The target was GspS-beta, a pilot lipoprotein of the type II secretion system in Vibrionaceae. The site lay along one of its helices, which mixes acidic and hydrophobic side chains, and extended onto neighbouring strands and loops. Every structure and binding effect described here was computed, not measured.

Target sequence: MSYLTYRAMIISSRLPQKIGALTLVQAKSDANNISLIFTKNKFVDMDSLVEQVAIEFCDEDETRYLLERGISYRIITLDSSNKVDSLNFISLNTCINDE

Starting nanobody, numbered sequentially rather than by an antibody scheme: QVQLVESGGGSVQPGGSLRLSCVVSGYTFSLSAMGWFRQVPGKGLEWVSGIKLDTGKTYYADSVKGRFTISQDNAKNTVYLQMNSLKPEDTAMYYCAAGSEGSFLAFAYDYWGKGTQVTVSS

Modelled complex:
């Protein structure tokens, strides 16, 4: 079991979680990515919510550590038909550009 | 169960200041984070600021950084948003939100207030 698969399983053990206007419903890993899949509870500005998540991930020890090791997070939202309606990325460049 | 009540909204001119309050009641010992969101009618909900209640760490959207300050008063179970140098673009309904312990993300919010209106106009 890869470390990223283990991390996705830990996150998945706490799902579903409401996060502001979103509900985290799934976490997956691949190669160098952890994908976080959300449904929407409200009409949301996704640029704003990705900003919130990025600021938090850049400051939290565990997520910052993974970003520094070259891991990226995919932030995925689903519409009411369970089709992807947005895809955003958080990487270490997101943190460095804001510092 | 947790209840959130916002207050302090109103109308001000550009460059003015307002202080929003969010009074929290109920089973507050399980809360780990609080934050402020805003929404203009017909547009998506926007995150403004957050605070981790255990550490006191604060977070801001770039659009408000340097102008807004989130703070807490644990003795009063109240979170504040001090808004300075207000712009017409800050006009919105402002919502307080709170999240329970055990969230993967520090700003997982289960509880929402009904909002307080802020209007910035000449």
């Amino acid at each position: 079991m890869s470390y990223l698969t283990y991390r996705a399983m830990i996150i998945s053990s706490r799902l579903p979680q409401k996060i502001g206007a979103l509900t985290l419903v799934q976490a997956k890993s691949d190669a160098n990515n952890i994908s976080l899949i959300f449904t929407k509870n409200k009409f949301v500005d996704m640029d704003s919510l990705v900003e919130q998540v990025a600021i938090e991930f850049c400051d939290e020890d565990e997520t910052r550590y993974l970003l520094e090791r070259g891991i990226s997070y995919r932030i995925i939202t689903l519409d009411s038909s369970n089709k992807v309606d947005s895809l955003n990325f958080i990487s270490l460049n997101t943190c460095i550009n804001d510092e | 169960q947790v209840q959130l009540v916002e207050s302090g909204g109103g109308s001000v001119q550009p460059g003015g200041s307002l202080r929003l309050s969010c009074v929290v009641s109920g089973y507050t010992f399980s809360l780990s984070a609080m934050g402020w969101f805003r929404q203009v009618p017909g547009k998506g909900l926007e995150w403004v600021s957050g605070i981790k209640l255990d550490t006191g760490k604060t977070y801001y959207a770039d659009s408000v950084k340097g102008r807004f300050t989130i703070s807490q008063d644990n003795a009063k179970n109240t979170v504040y948003l001090q808004m300075n140098s207000l712009k017409p673009e800050d006009t919105a309904m402002y919502y307080c939100a709170a999240g329970s312990e055990g969230s993967f993300l520090a700003f997982a919010y289960d509880y929402w207030g009904k909002g307080t209106q802020v209007t910035v106009s000449s």

In the starting model, the binder's framework residue Leu45 made backbone hydrogen bonds with target Phe43 and Asp45, and its Trp47 rested against target Gln52 and Ile55. CDR2 faced target Asp59 and Glu60, while CDR3 reached toward target Ile11, Ile19 and Phe57. Each design was compared with the template, the best sequence up to that point.

With Y59F/D110P, predicted binding dropped sharply, and the binder could not be placed reliably. Its CDR2 Tyr59 had lain against target Ile55 and hydrogen-bonded to target Asp59, and phenylalanine lacks the hydroxyl for such a bond. Its Asp110 had only grazed target Lys18, but proline there may have distorted CDR3.

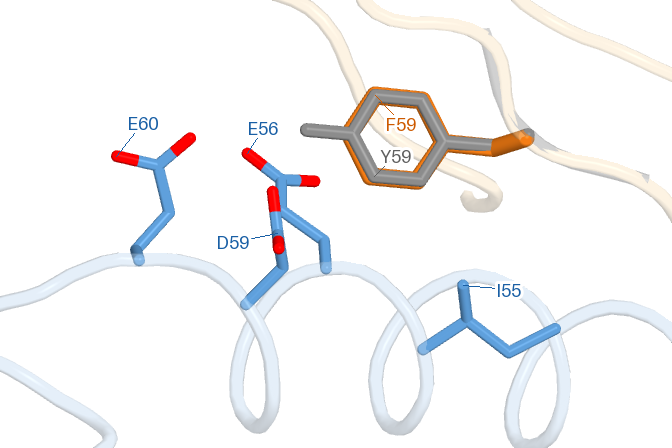
Y59F overlaid on the template's pose near target Ile55 and Asp59, with the old side chain gray, the new one orange and target residues blue. These views use one predicted model apiece and draw its polar contacts as dashes; the text follows the consensus of the predictions, so the two can differ.

The F104Y/D110R variant was predicted to bind far less tightly, with no dependable pose. Binder Phe104, in CDR3, had touched target Ile11 and Phe57. A hydroxyl may have suited those greasy neighbours poorly, or the charge reversal at binder position 110 may have been responsible.

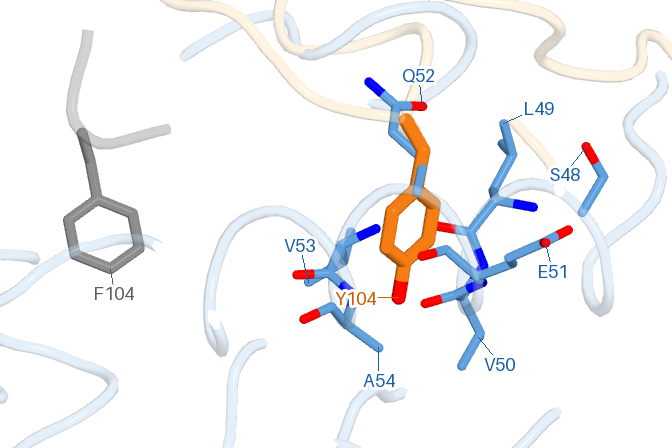
F104Y overlaid on the template's pose, with target residues Ser48 to Ala54 drawn.

Versus the template, G99R/A108S bound better in the model, and it became the new template. Gly99, near the base of CDR3, had made no lasting contact, whereas arginine reached target Glu56 and formed a salt bridge, a plausible source of the gain. Binder Ser108 only brushed target Ile19, where alanine had packed. Binder Ala106 also gained a backbone hydrogen bond to target Gln52, although some contacts elsewhere were lost.

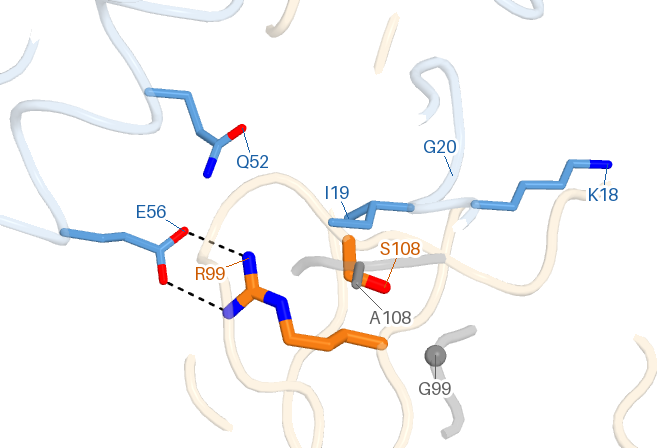
G99R/A108S with target Ile19, Gly20, Gln52 and Glu56.

Introduced into this template, K57N/R99Y greatly loosened predicted binding and left the pose uncertain. The binder's CDR2 Lys57 had paired with target Asp59, and its Arg99 with target Glu56. Neutral replacements could sustain neither salt bridge, which probably mattered against so acidic a helix.

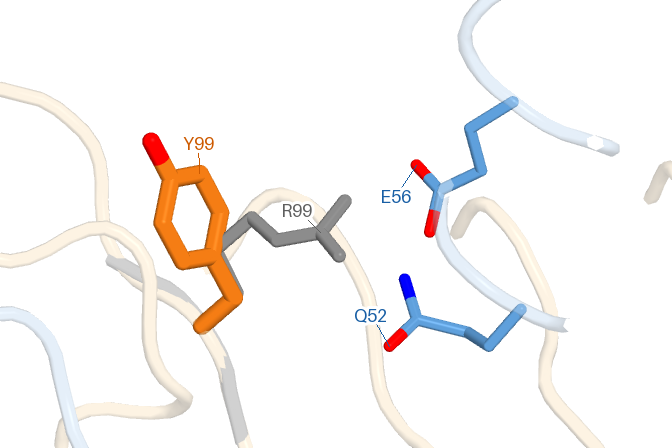
R99Y overlaid on the template's pose beside target Gln52 and Glu56.

Per the model, S103G/S108G boosted affinity, and both changes were carried forward. Binder position 103 had no persistent contact before or after, and 108 still only skimmed target Ile19 and Gly20. Elsewhere, binder Leu45, Tyr59 and Phe104 gained packing against target Val44, Asp59 and Leu24, respectively. Glycine's backbone freedom may have let CDR3 settle better, though the contacts at the changed positions offered no explanation.

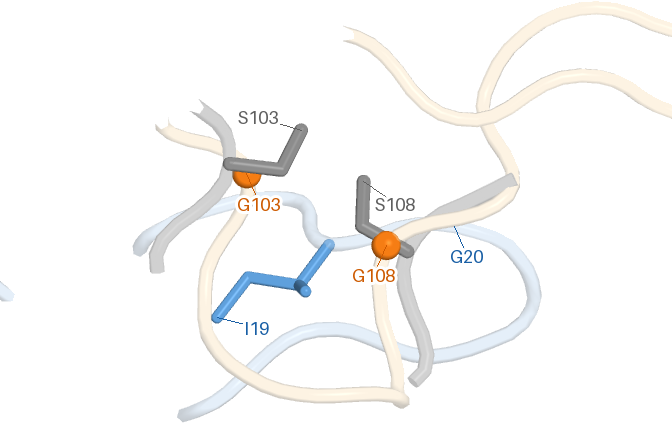
S103G/S108G with target Ile19 and Gly20.

The predicted effect of F104Y/D110T was weaker binding. Binder Phe104 now sat among target Ile11, Ile19 and Leu24, and tyrosine retained only Ile11. Binder Asp110 had come to hydrogen-bond with the backbone of target Gly20, which threonine merely approached. Either loss could have outweighed the packing gained by other CDR3 residues.

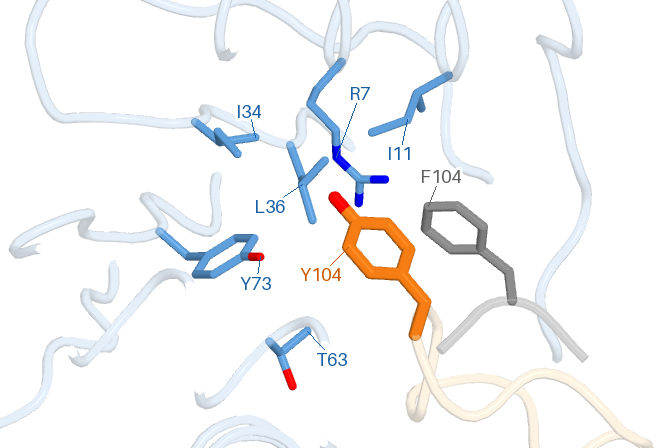
F104Y, with the old binder overlaid on the new pose, and target Arg7, Ile11 and Leu36 drawn.

With Y59P/Y109M, computed binding fell steeply and no trustworthy pose emerged. Proline could reproduce neither binder Tyr59's ring contact with target Ile55 nor its hydrogen bond to target Asp59, and it generally fits poorly in a strand. Binder Tyr109 had touched the target only lightly, making position 59 the likelier cause.

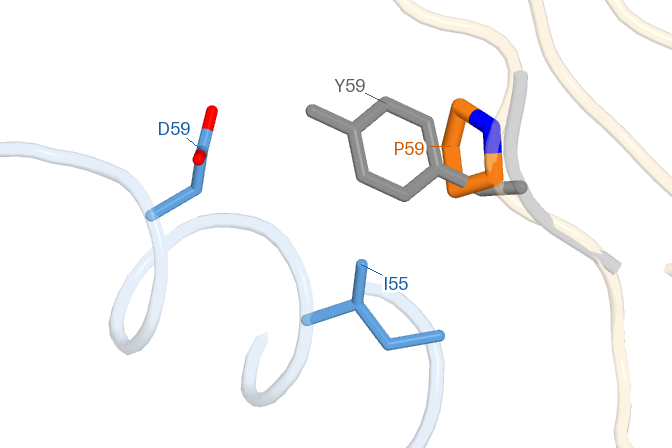
Y59P beside target Ile55 and Asp59.

The K52S/F104T variant was modelled as binding much less tightly. The binder's CDR2 Lys52 had formed salt bridges with target Glu56 and Glu60, while the short, neutral serine held no contact. Binder Thr104 gave up phenylalanine's hydrophobic neighbours for glancing contact with target Arg14 and Gln17. Charge pairing and packing went together, so their costs could not be separated.

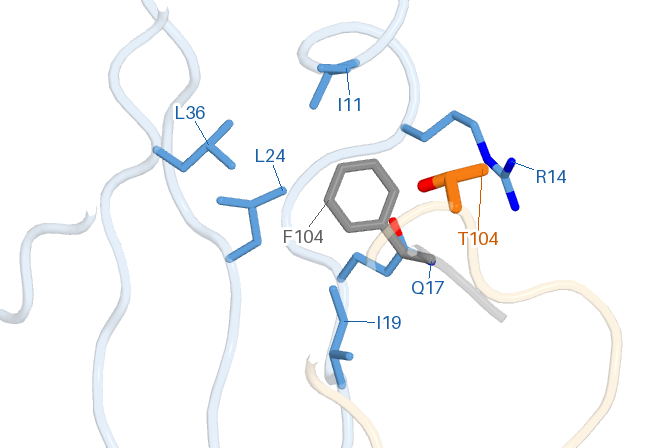
F104T with target Ile11, Arg14, Gln17, Ile19 and Leu24.

Versus the template, Y109W was predicted to bind better, and it was adopted. Tyrosine at this CDR3 position had hovered near target Gly20, Ala21, Gln52 and Glu56. Tryptophan both lay against Gln52 and hydrogen-bonded to it, and the binder's framework Phe37 gained contact with target Leu49. The larger ring, with its own hydrogen-bond donor, apparently filled space that tyrosine had left open.

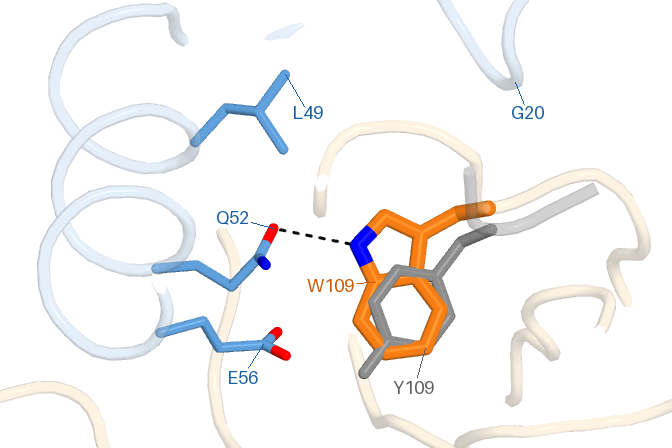
Y109W with target Gly20, Leu49, Gln52 and Glu56.

Built into the new template, L105G/F107Y loosened modelled binding severely, leaving no credible pose. Binder Leu105 had leaned on target Phe57, a contact glycine had no side chain to make. Binder Phe107 by now occupied a hydrophobic pocket lined by target Leu22, Leu36, Phe38, Val53 and Ile75, where burying a hydroxyl would probably be costly.

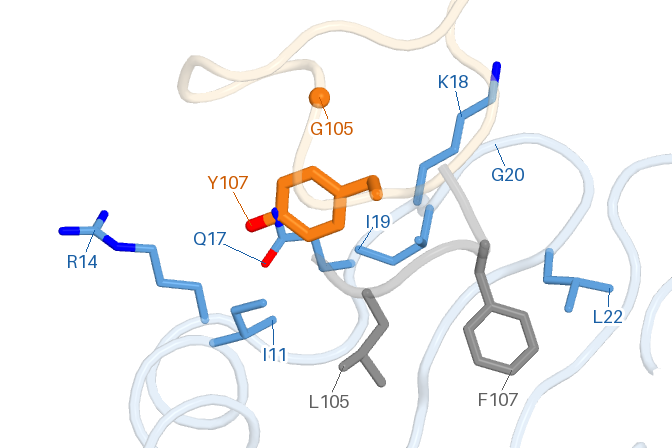
L105G/F107Y overlaid on the template's pose, with target Ile11, Ile19 and Leu22 among the residues drawn.

Per the model, G103A/W109Y lowered affinity. Neither residue at binder position 103 held a contact. Returning to Tyr109 gave up the hydrogen bond and packing with target Gln52, along with binder Phe37's contact with target Leu49. That reversal alone could have explained the result.

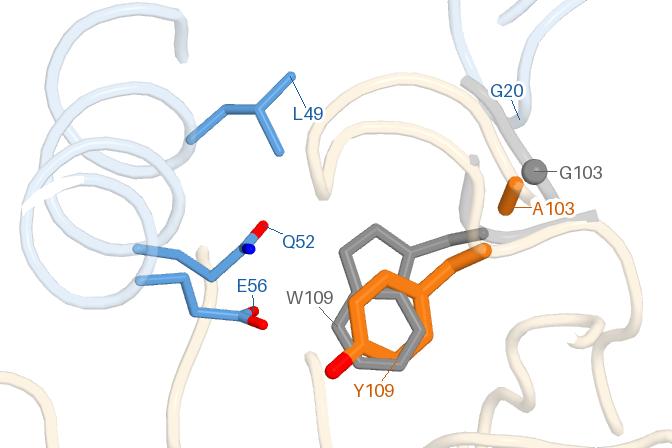
G103A/W109Y with target Gly20, Leu49, Gln52 and Glu56.

The expected effect of L105F/W109Y was weaker binding. Binder Phe105 kept leucine's contact with target Phe57 and added target Thr63, but Tyr109 again lost the hold on target Gln52. Any benefit from the larger residue at 105 did not make up the difference.

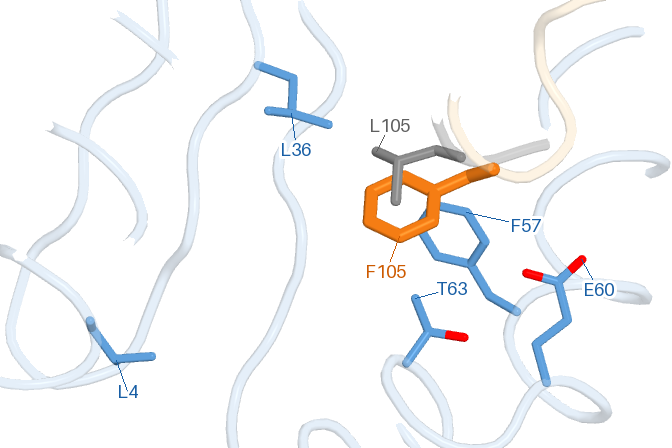
L105F with target Leu36, Phe57, Glu60 and Thr63.

With E101R/W109Y, predicted binding dropped. Neither glutamate nor arginine at CDR3 position 101 engaged the target steadily, so the new positive charge found no partner. The visible losses were those already associated with removing binder Trp109.

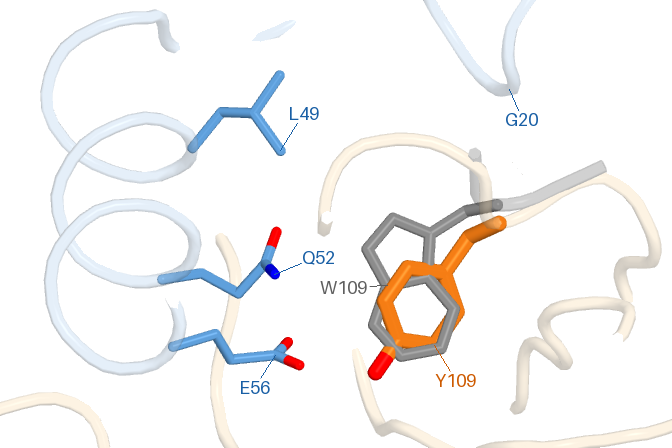
W109Y with target Gly20, Leu49, Gln52 and Glu56.

The R99G variant was computed to bind far less tightly. Glycine removed the salt bridge to target Glu56, and the binder's framework contacts with target Val44 and Leu49 disappeared too. New contacts from binder Phe104 and Ala106 did not compensate. This lone change showed how much the modelled interface depended on Arg99.

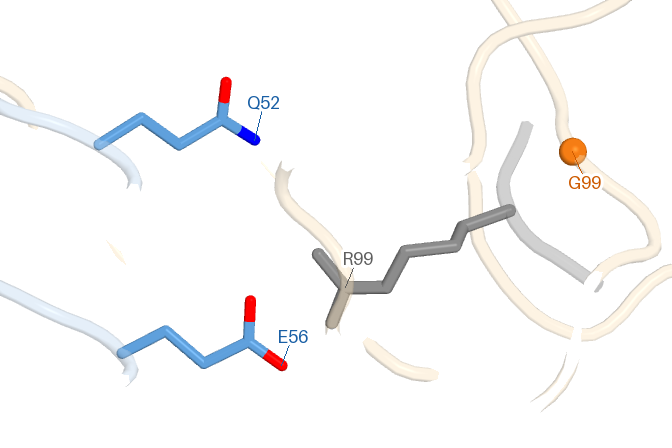
R99G beside target Gln52 and Glu56.

Versus the template, K57G/F107D bound far worse in the model, with no reliable placement. Glycine removed binder Lys57's salt bridge to target Asp59, while aspartate put a charge where binder Phe107 had filled the hydrophobic pocket. Both were chemically unfavourable, and either might have sufficed.

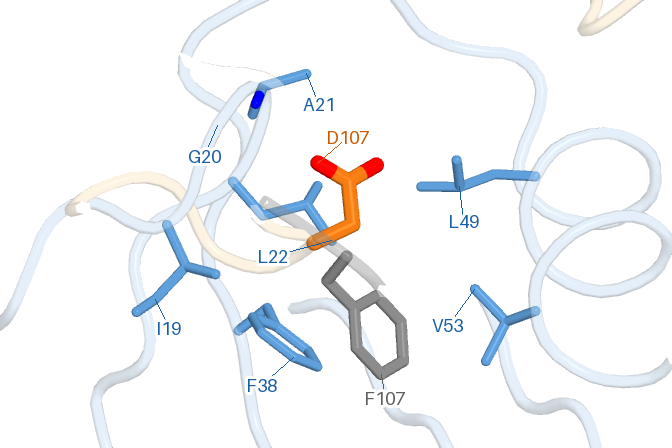
F107D overlaid on the template's pose near target Leu22, Phe38, Leu49 and Val53.

Added to the template, E101K/W109Y loosened predicted binding. Like arginine, lysine at binder position 101 found no stable partner. Binder Trp47 and Ala106 picked up contacts with target Glu51 and Phe57, respectively, but losing tryptophan's grip on target Gln52 seemed to count for more.

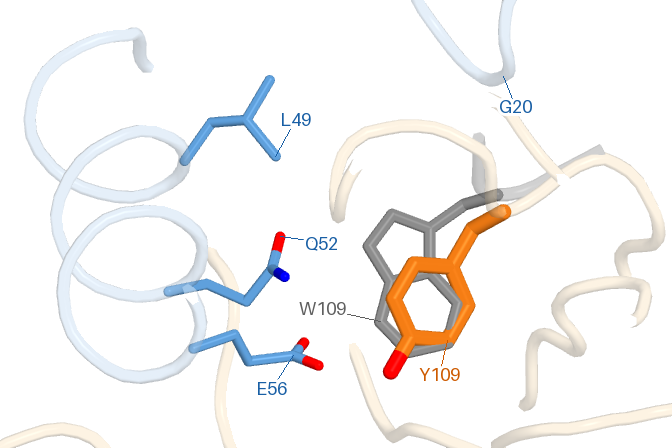
W109Y near target Gly20, Leu49, Gln52 and Glu56.

Per the model, Y59G lowered affinity drastically. Binder Tyr59 had covered target Ile55, Glu56 and Asp59 and hydrogen-bonded to the last, whereas glycine kept none of this. The pose shifted, breaking the binder's Lys52 salt bridge to target Glu56 and its Asp110 bond to target Gly20. The tyrosine thus appeared to help position the whole nanobody.

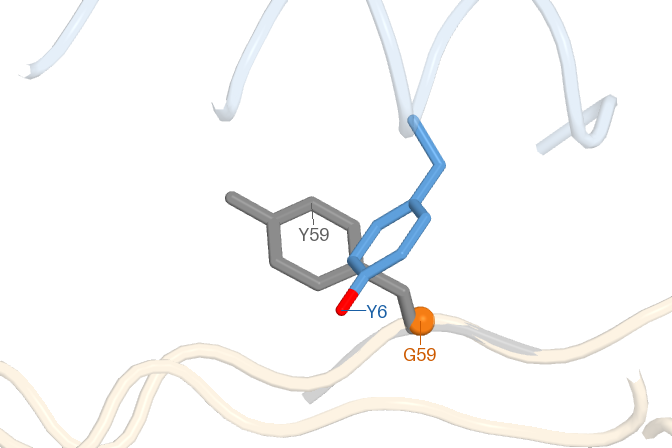
Y59G, with the old binder overlaid on the new pose and target Tyr6 drawn.

The predicted effect of R99N was much weaker binding. Asparagine is polar, but shorter and uncharged, and it made no steady contact. Target Glu56 lost its salt bridges to both binder positions 99 and 52, and extra packing by binder Phe104 did not offset this. Reach and charge seemed to be what arginine supplied.

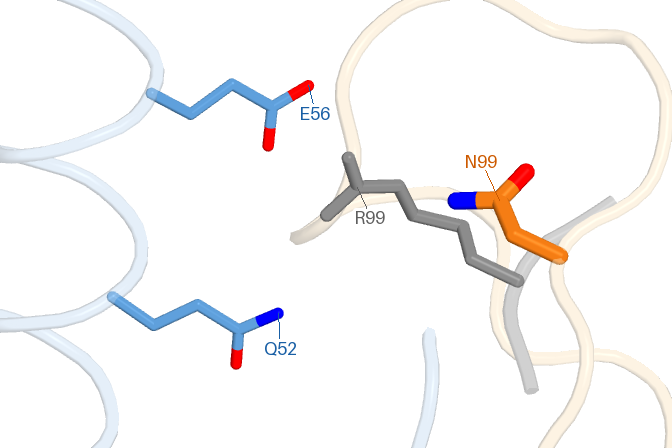
R99N beside target Gln52 and Glu56.

With R99K/A106P, modelled binding dropped sharply. Binder Lys99 preserved the salt bridge to target Glu56, although binder Lys52 lost its own. Binder Pro106 touched target Glu56 and Phe57 but lacked alanine's backbone hydrogen bond to Gln52 and its contact with Val53. Proline's rigid backbone and missing amide hydrogen made it the natural suspect, but lysine was never tested alone.

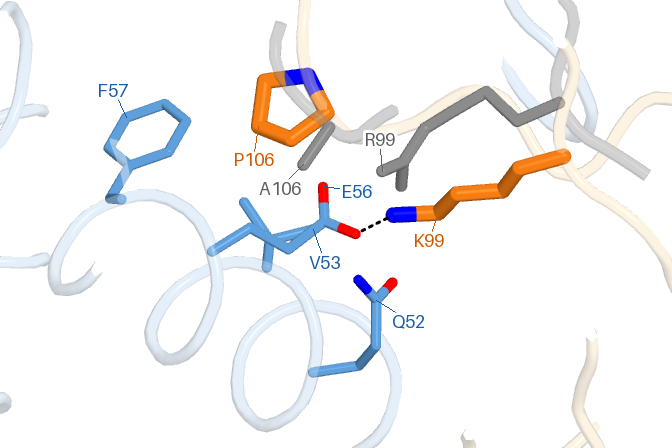
R99K/A106P with target Gln52, Val53, Glu56 and Phe57.

The best design overall carried G99R/S103G/A108G/Y109W. It was predicted to bind far better than the starting nanobody, with a confidently modelled interface.

Final sequence: QVQLVESGGGSVQPGGSLRLSCVVSGYTFSLSAMGWFRQVPGKGLEWVSGIKLDTGKTYYADSVKGRFTISQDNAKNTVYLQMNSLKPEDTAMYYCAARSEGGFLAFGWDYWGKGTQVTVSS

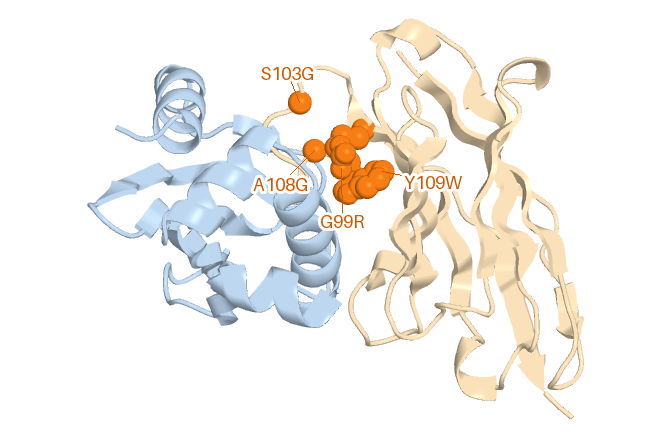
The final complex, with the target pale blue, the binder pale orange and side chains that differ from the start as orange spheres.

The predictions favoured a binder that met the target's acidic helix with long, positive side chains: Arg99 against target Glu56, Lys52 against Glu56 and Glu60, and Lys57 against Asp59. They also favoured aromatics able to both pack and hydrogen-bond, with Tyr59 at target Ile55 and Asp59, and Trp109 at target Gln52. Single changes supported binder positions 59, 99 and 109, while evidence for the others came from paired changes and contacts.

In CDR3, the preferred pattern was hydrophobic Phe104, Leu105 and Phe107, the last filling the pocket around target Leu22, Phe38 and Val53. Alongside them were glycines at 103 and 108, and Ala106 and Asp110 hydrogen-bonded to target Gln52 and Gly20, respectively. Designs fared worse in the model when they neutralised the salt bridges, shrank the aromatics, put polar groups on the phenylalanine positions, or introduced proline at binder positions 59, 106 or 110.